# Fitting a minibinder to a Micromonospora DUF600 protein

A tryptophan on a helical stretch is the landmark of this site, which also takes in a β-sheet edge and a row of aspartates. The target is a DUF600 family protein from Micromonospora, and the binder is a 73-residue minibinder. All structures and binding effects here are inferred by computation, not observed in experiments.

Target sequence: MRGAVVPDGRDSDIITRIGQILLSVLPDNAETIIANGETDVDYANASLELRGPDGKAFYFSWDDNPDEAVDEITDLLIDLRQVMIDDGGDPWYGFTMAVQRDGAFEVDFSYEPPAD

Starting binder: NVEVTIKKIEGVPLPGGLIKYYFFFILDDDGVKHEILVSLVIPNTPDALEDAIKHAENILEKIKENYIRSKAQ

Backbone model:
């Protein structure tokens, strides 16, 4: 019996790509950028949040909003969910990824289905 | 007092019977205004706009809660 199964490289690659996108749009006045998303069958959403050094939330103006990043992250979340399901994982419905200026990151999945 | 309102909605049909909506929100924290973009993909049915607005209301509540929580920290 094999003692370890290496996680599917596709899910790790997708997460890495989301992190690279987030770093690429992290503005100088923020310490952390956070992608929030939700997914379900034929459903996805994404939005971005910034945190200053004081930990308080603020946002891009939509004139400065990285629309292409938000679009690509939405598509990547759809792909990520499907890859993880295809690999035998349970469906998740919530996604949060926080990336700090030094490249440190945290990813959280929520498996609670949306409330009716 | 924190209030969130929708300023603009745009929709772009996608392949596979889907549609992408962009919601442009204003989060108003006692006169301090924040501008928030949400991307949303759902089935492109005759009810798609109505469905999108229902989703947006739920998303707005979560954004508002996160914002308020961040201020309390």
């Amino acid at each position: 019996m094999r003692g370890a199964v290496v996680p599917d490289g596709r899910d790790s690659d997708i997460i890495t790509r989301i992190g690279q996108i987030l770093l690429s749009v992290l503005p100088d006045n923020a310490e952390t950028i956070i992608a929030n998303g939700e997914t379900d069958v034929d459903y996805a959403n994404a939005s971005l949040e910034l945190r200053g050094p004081d930990g308080k939330a603020f946002y891009f103006s939509w004139d400065d909003n990285p629309d292409e990043a938000v679009d690509e992250i939405t598509d990547l979340l759809i792909d990520l969910r499907q890859v993880m399901i295809d690999d035998g994982g349970d469906p998740w419905y919530g996604f949060t990824m926080a990336v700090q200026r030094d490249g440190a990151f945290e990813v959280d999945f929520s498996y609670e289905p949306p409330a009716d | 007092n924190v209030e969130v309102t929708i300023k603009k909605i745009e929709g772009v049909p996608l392949p596979g019977g889907l549609i992408k909506y962009y919601f442009f929100f204003i989060l108003d924290d006692d006169g301090v205004k924040h501008e928030i973009l949400v991307s949303l993909v759902i089935p492109n049915t005759p009810d798609a706009l109505e469905d999108a607005i229902k989703h947006a209301e739920n998303i707005l509540e979560k954004i508002k809660e996160n914002y308020i929580r961040s201020k309390a920290q």

The binder's third strand pairs with the target backbone at Ala44 and Ala46. Binder Lys7, Phe24, Ile26 and Glu35 gather around target Trp62, while the binder's helix lies across the target's sheet. Each mutant is made from and compared with the parent, the best design so far.

## 1. Positions 34 and 40

Arginine in place of His34, with phenylalanine in place of Leu40: a far worse predicted binder. In the parent, these third-strand residues touch target Tyr59 and target Tyr43 and Asn45, respectively. The mutant has no reliable placement, so its contacts cannot explain the result.

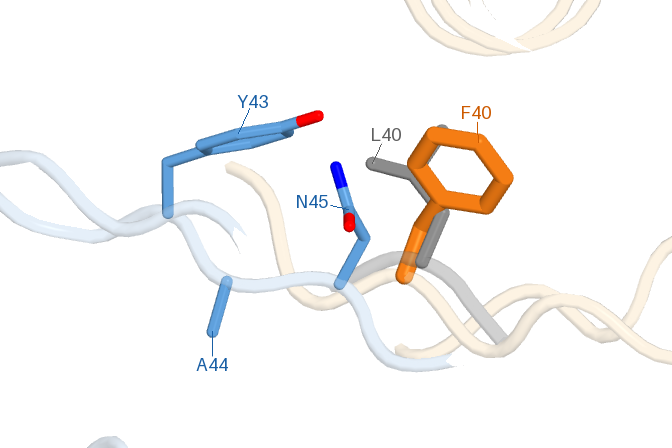
Phenylalanine (orange) in place of binder Leu40 (gray), with target Tyr43, Ala44 and Asn45 (blue). The close-ups each come from a single predicted structure, whose polar contacts are dashed; the text counts only contacts that most of the models share.

## 2. Positions 58 and 59

Predicted affinity for arginine in place of Asn58 and phenylalanine in place of Ile59: greatly improved. On the helix, Asn58 has no steady partner, whereas arginine forms a salt bridge with target Glu38, hydrogen-bonds to Tyr43 and touches Pro114. Ile59 meets only target Asn45, while the ring spreads over target Asn36 to Glu38 and Asn45 to Ser47. Charge pairing and broader burial may both contribute. This mutant becomes the parent.

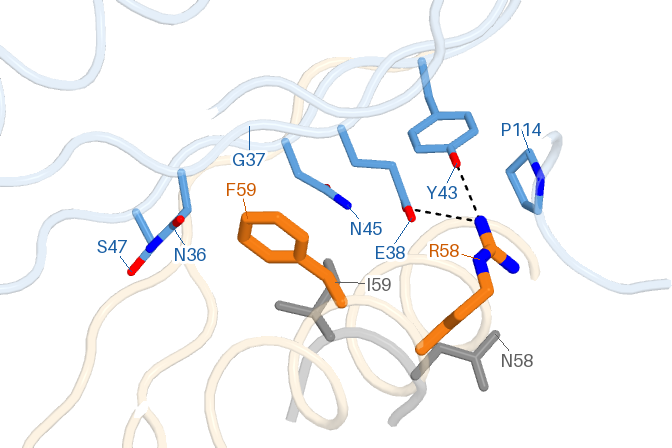
Arginine and phenylalanine in place of Asn58 and Ile59, with target Glu38, Tyr43, Asn45 and Pro114.

## 3. Positions 25 and 67

According to the model, isoleucine in place of both Phe25 and Tyr67 sharply decreases binding. Position 25, on the second strand, loses its backbone hydrogen bond to target Trp62, and helix position 67 leaves target Tyr59 for Ala57. Either loss could be responsible.

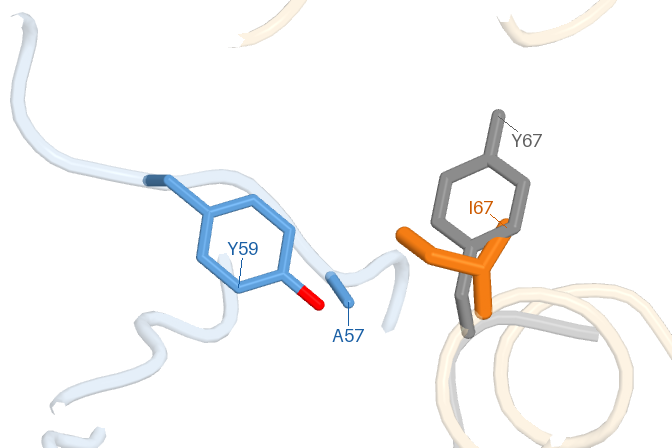
Isoleucine in place of Tyr67, with target Ala57 and Tyr59.

## 4. Positions 20 and 71

The predicted effect of arginine in place of Lys20 and glutamine in place of Lys71 is an improvement. On the second strand, Arg20 keeps the salt bridge to target Asp71 and adds one to Asp75. At the helix end, Gln71 stays against target Lys56 and adds a backbone hydrogen bond to it. Neither change can be credited alone, and both carry forward.

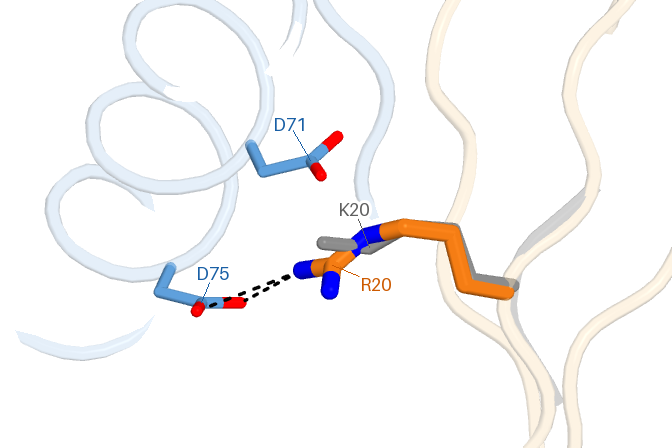
Arginine in place of Lys20, with target Asp71 and Asp75.

## 5. Positions 20 and 40

Lysine in place of Arg20, with methionine in place of Leu40: essentially no change in predicted binding. Here lysine reaches both target aspartates too, and methionine retains leucine's contact with target Asn45. Arginine itself thus seems dispensable. The parent is kept.

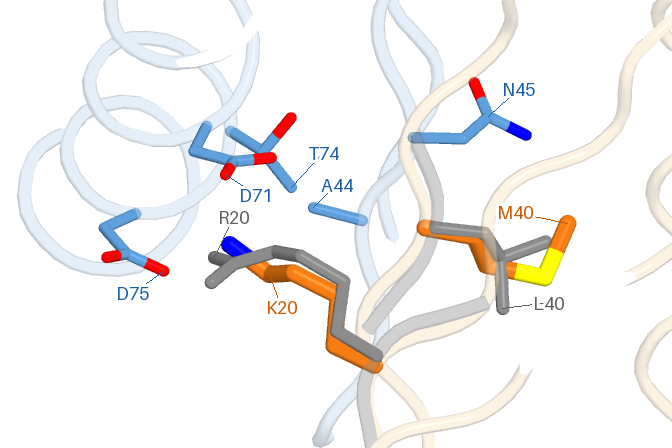
Lysine and methionine in place of Arg20 and Leu40, with target Asn45, Asp71 and Asp75.

## 6. Position 26

Computed affinity for serine in place of Ile26: compromised. Isoleucine on the second strand rests against target Trp62, which the small, polar serine only grazes. Nearby contacts also shift, but this single change suggests that the indole ring benefits from nonpolar cover.

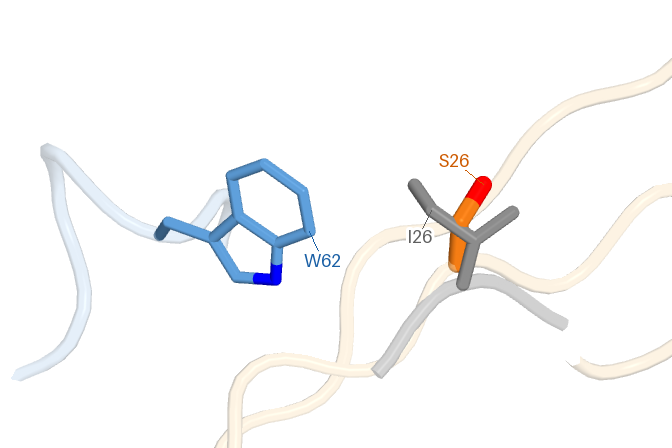
Serine in place of Ile26, with target Trp62.

## 7. Positions 24 and 25

In the model, leucine in place of Phe24 with arginine in place of Phe25 greatly decreases binding. Leu24 still touches target Trp62, but binder positions 25 and 36 lose their backbone hydrogen bonds to it, and Ile26 loses contact. The tryptophan's seat between the strands appears disrupted.

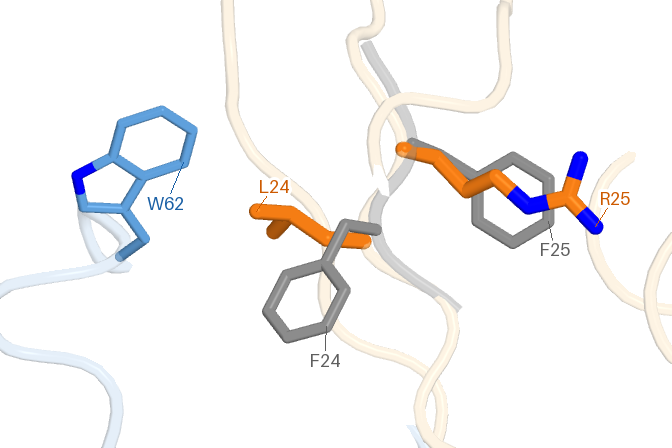
Leucine and arginine in place of Phe24 and Phe25, with target Trp62.

## 8. Position 55

The modelled effect of lysine in place of His55 is neutral. Either helix residue lies against target Tyr43, lysine's hydrocarbon stem perhaps standing in for the ring. The change is not retained.

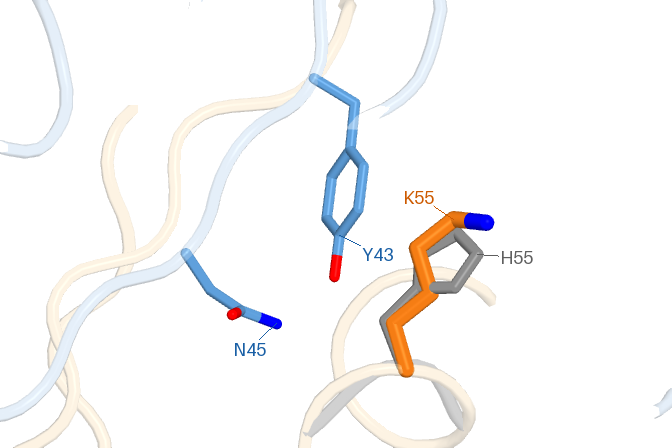
Lysine in place of His55, with target Tyr43 and Asn45.

## 9. Positions 36 and 70

Methionine in place of Ile36, with glutamine in place of Ser70: a much worse predicted binder. Met36 preserves its strand contacts. On the helix, Ser70 nestles against target Lys56 and Ala57 and hydrogen-bonds to the latter's backbone, whereas glutamine bonds to target Arg51 instead. Binder Phe59 also loses part of its footprint. The longer glutamine may displace the helix, though methionine could share the blame.

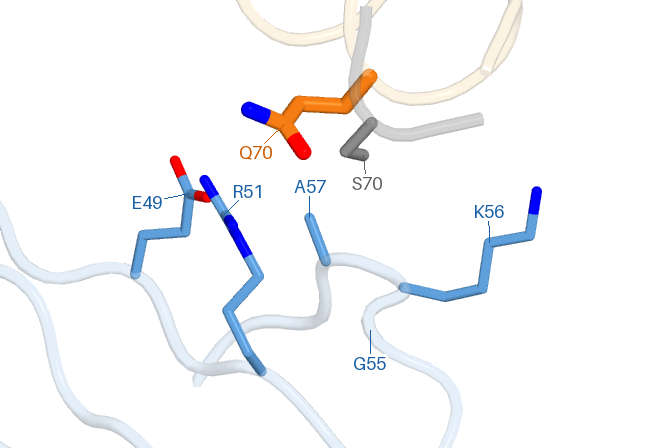
Glutamine in place of Ser70, with target Arg51, Lys56 and Ala57.

## 10. Positions 24 and 37

Expected affinity for leucine in place of Phe24 and valine in place of Leu37: compromised. Position 37 loses its backbone hydrogen bond to target Ser47 and trades target Asp67 for Trp62. That tryptophan still meets Leu24 and gains other neighbours, but parts from binder Lys7, Phe25 and Ile26. Its exact seating may matter more than simply being surrounded.

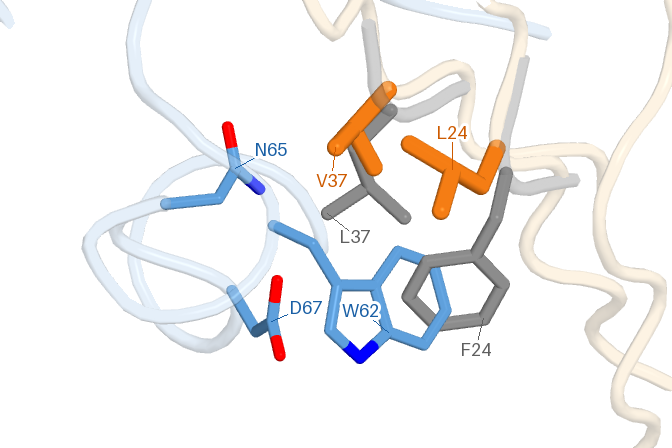
Leucine and valine in place of Phe24 and Leu37, with target Trp62, Asn65 and Asp67.

## 11. Positions 22 and 39

According to the model, arginine in place of Tyr22 with aspartate in place of Ser39 strongly decreases binding. Both original strand residues hydrogen-bond to target Asp71. Arg22 forms a salt bridge there, but Asp39, while keeping its strand pairing, brings a negative charge close to the same carboxylate. Repulsion is a plausible cost, as is the accompanying loss of backbone hydrogen bonds to target Trp62.

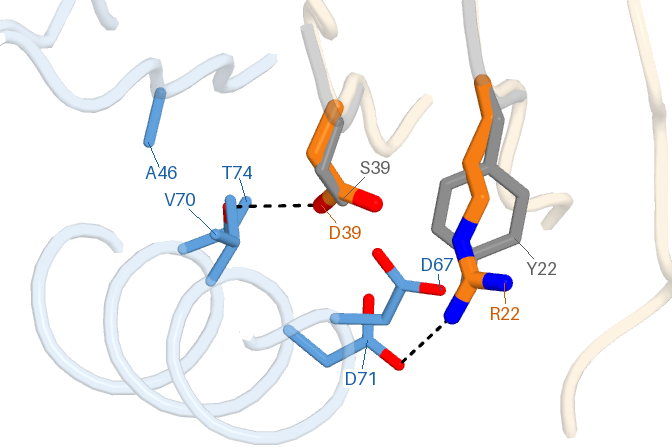
Arginine and aspartate in place of Tyr22 and Ser39, with target Ala46, Asp67, Asp71 and Thr74.

## 12. Positions 35 and 63

The computed effect of tryptophan in place of Glu35 and phenylalanine in place of Ile63 is a large reduction in binding. Trp35 pairs with the backbone of target Phe60 but lacks glutamate's hydrogen bond to the Trp62 backbone. Phe63 presses on target Ser47, which isoleucine only brushes. Binder Lys7, Phe25 and Ile26 all lose target Trp62, suggesting that the added bulk disturbs the fit.

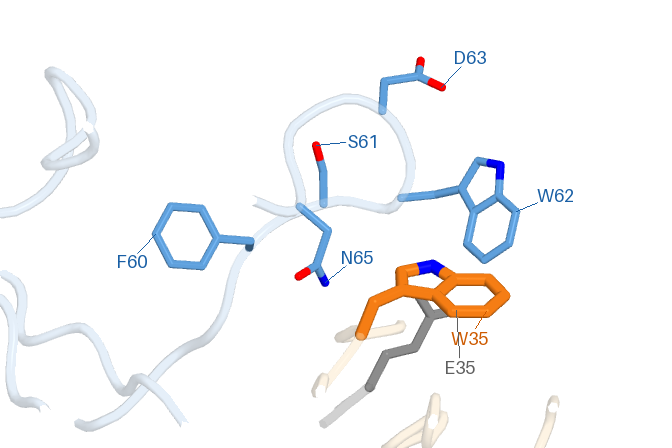
Tryptophan in place of Glu35, with target Phe60, Ser61 and Trp62.

## 13. Position 33

Glutamate in place of Lys33: no real change in predicted binding. Neither residue steadily engages the target from this third-strand position, which probably explains why reversing the charge is tolerated. The parent stays.

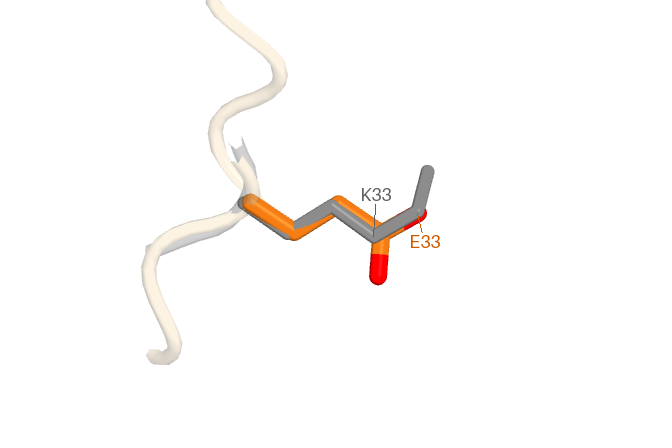
Glutamate in place of Lys33, with no target residue near enough to draw.

## 14. Positions 27 and 58

Predicted affinity for glycine in place of Leu27 and lysine in place of Arg58: severely compromised. In the parent, Leu27 skims target Tyr59, and Arg58 touches target Pro114 and hydrogen-bonds to the Ala115 backbone. The mutant gives no dependable complex to inspect. Glycine may destabilize the second strand, or lysine may lack arginine's bonding geometry.

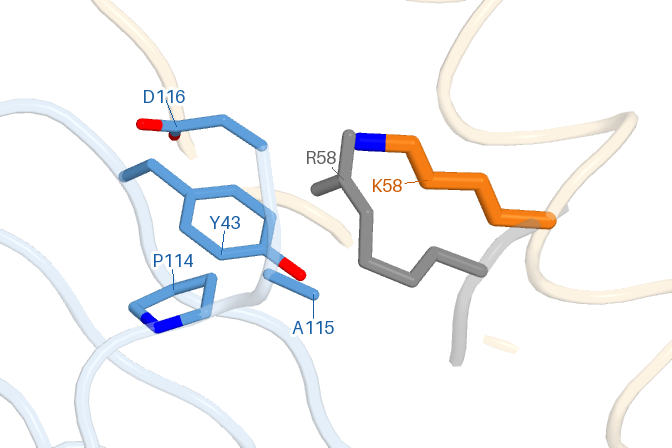
Lysine in place of Arg58, with target Tyr43, Pro114 and Ala115.

## 15. Position 25

In the model, alanine in place of Phe25 increases binding. The hydrogen bond to target Trp62 comes from the binder's backbone and survives removal of the ring. Contacts are otherwise unchanged and do not explain the gain. This mutant becomes the parent.

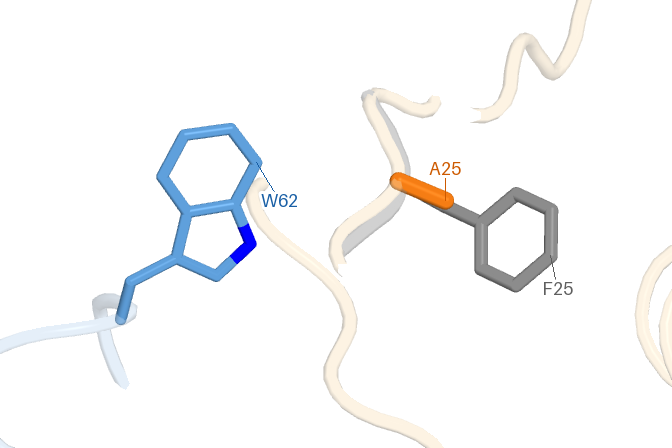
Alanine in place of Phe25, with target Trp62.

## 16. Positions 37 and 43

The predicted effect of aspartate in place of Leu37 and histidine in place of Pro43 is neutral. Asp37 keeps the backbone bond to target Ser47 and adds a hydrogen bond to Asn65, but sits near the like-charged target Asp67. His43 offers the backbone NH that proline lacks and pairs with target Asp42. Gains and repulsion may cancel, and neither change is kept.

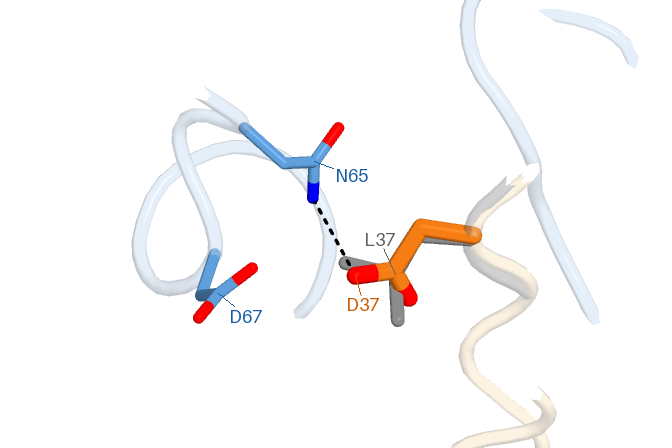
Aspartate in place of Leu37, with target Asn65 and Asp67.

## 17. Positions 20 and 40

Histidine in place of Arg20, with methionine in place of Leu40: about the same predicted binding. The salt bridges to target Asp71 and Asp75 give way to a hydrogen bond with Asp71, while Met40 adds contact with target Tyr43. Either the bridges matter little or new contacts compensate. The parent stands.

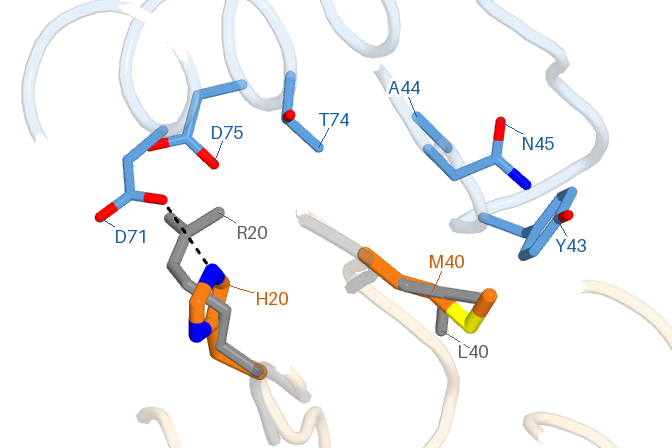
Histidine and methionine in place of Arg20 and Leu40, with target Tyr43, Asn45, Asp71 and Asp75.

## 18. Position 35

Computed affinity for aspartate in place of Glu35: essentially unaltered. The shorter acid still lies against target Ser61 and Trp62 and bonds to the tryptophan's backbone, so either length seems adequate. Glutamate is retained.

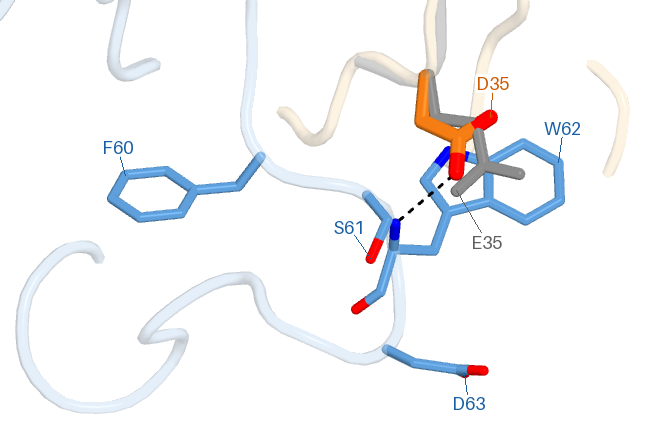
Aspartate in place of Glu35, with target Ser61 and Trp62.

## 19. Positions 7 and 24

According to the model, methionine in place of Lys7 with tyrosine in place of Phe24 leaves binding about the same. Both strand positions still contact target Trp62, suggesting that a long aliphatic chain and an aromatic ring suffice. Neither change carries forward.

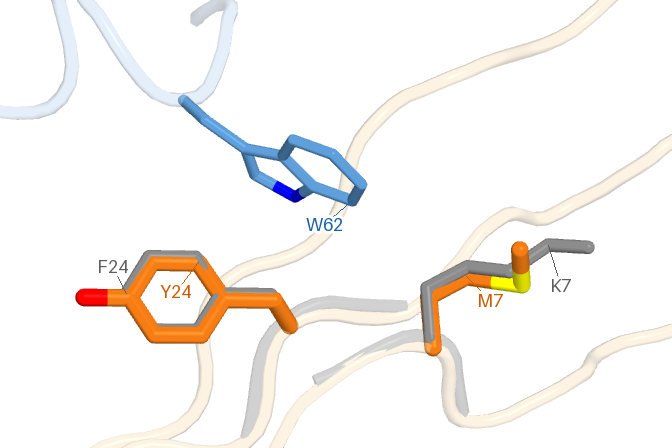
Methionine and tyrosine in place of Lys7 and Phe24, with target Trp62.

## What the predictions favor

The best design is mutant 15, which carries Arg20, Ala25, Arg58, Phe59 and Gln71. It is predicted to bind far better than the start, with a confidently modelled interface.

Final binder: NVEVTIKKIEGVPLPGGLIRYYFFAILDDDGVKHEILVSLVIPNTPDALEDAIKHAERFLEKIKENYIRSQAQ

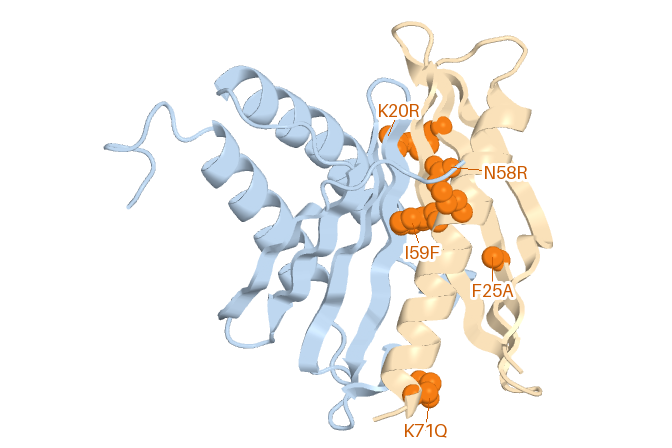
The final complex, with the target pale blue, the binder pale orange and side chains that differ from the start as orange spheres.

The predictions favor an undisturbed seat for target Trp62. On the binder, that means a long side chain at 7, an aromatic ring at 24, nonpolar isoleucine at 26, either acid at 35, and backbone hydrogen bonds from 25 and 36, with alanine preferred at 25. Binder Ser39 and Val41 pair with the target's sheet edge, while Tyr22, Ser39 and a basic or hydrogen-bonding residue at 20 face its acidic helix.

On the binder's helix, the favored combination is Arg58 reaching target Glu38 and Phe59 covering the sheet, with Tyr67 against target Tyr59 and a small Ser70 beside target Ala57.

The predictions disfavor serine at binder position 26. On evidence from paired changes only, they also caution against an acid at 39, glycine at 27, leucine at 24, and extra bulk at 35, 63 or 70.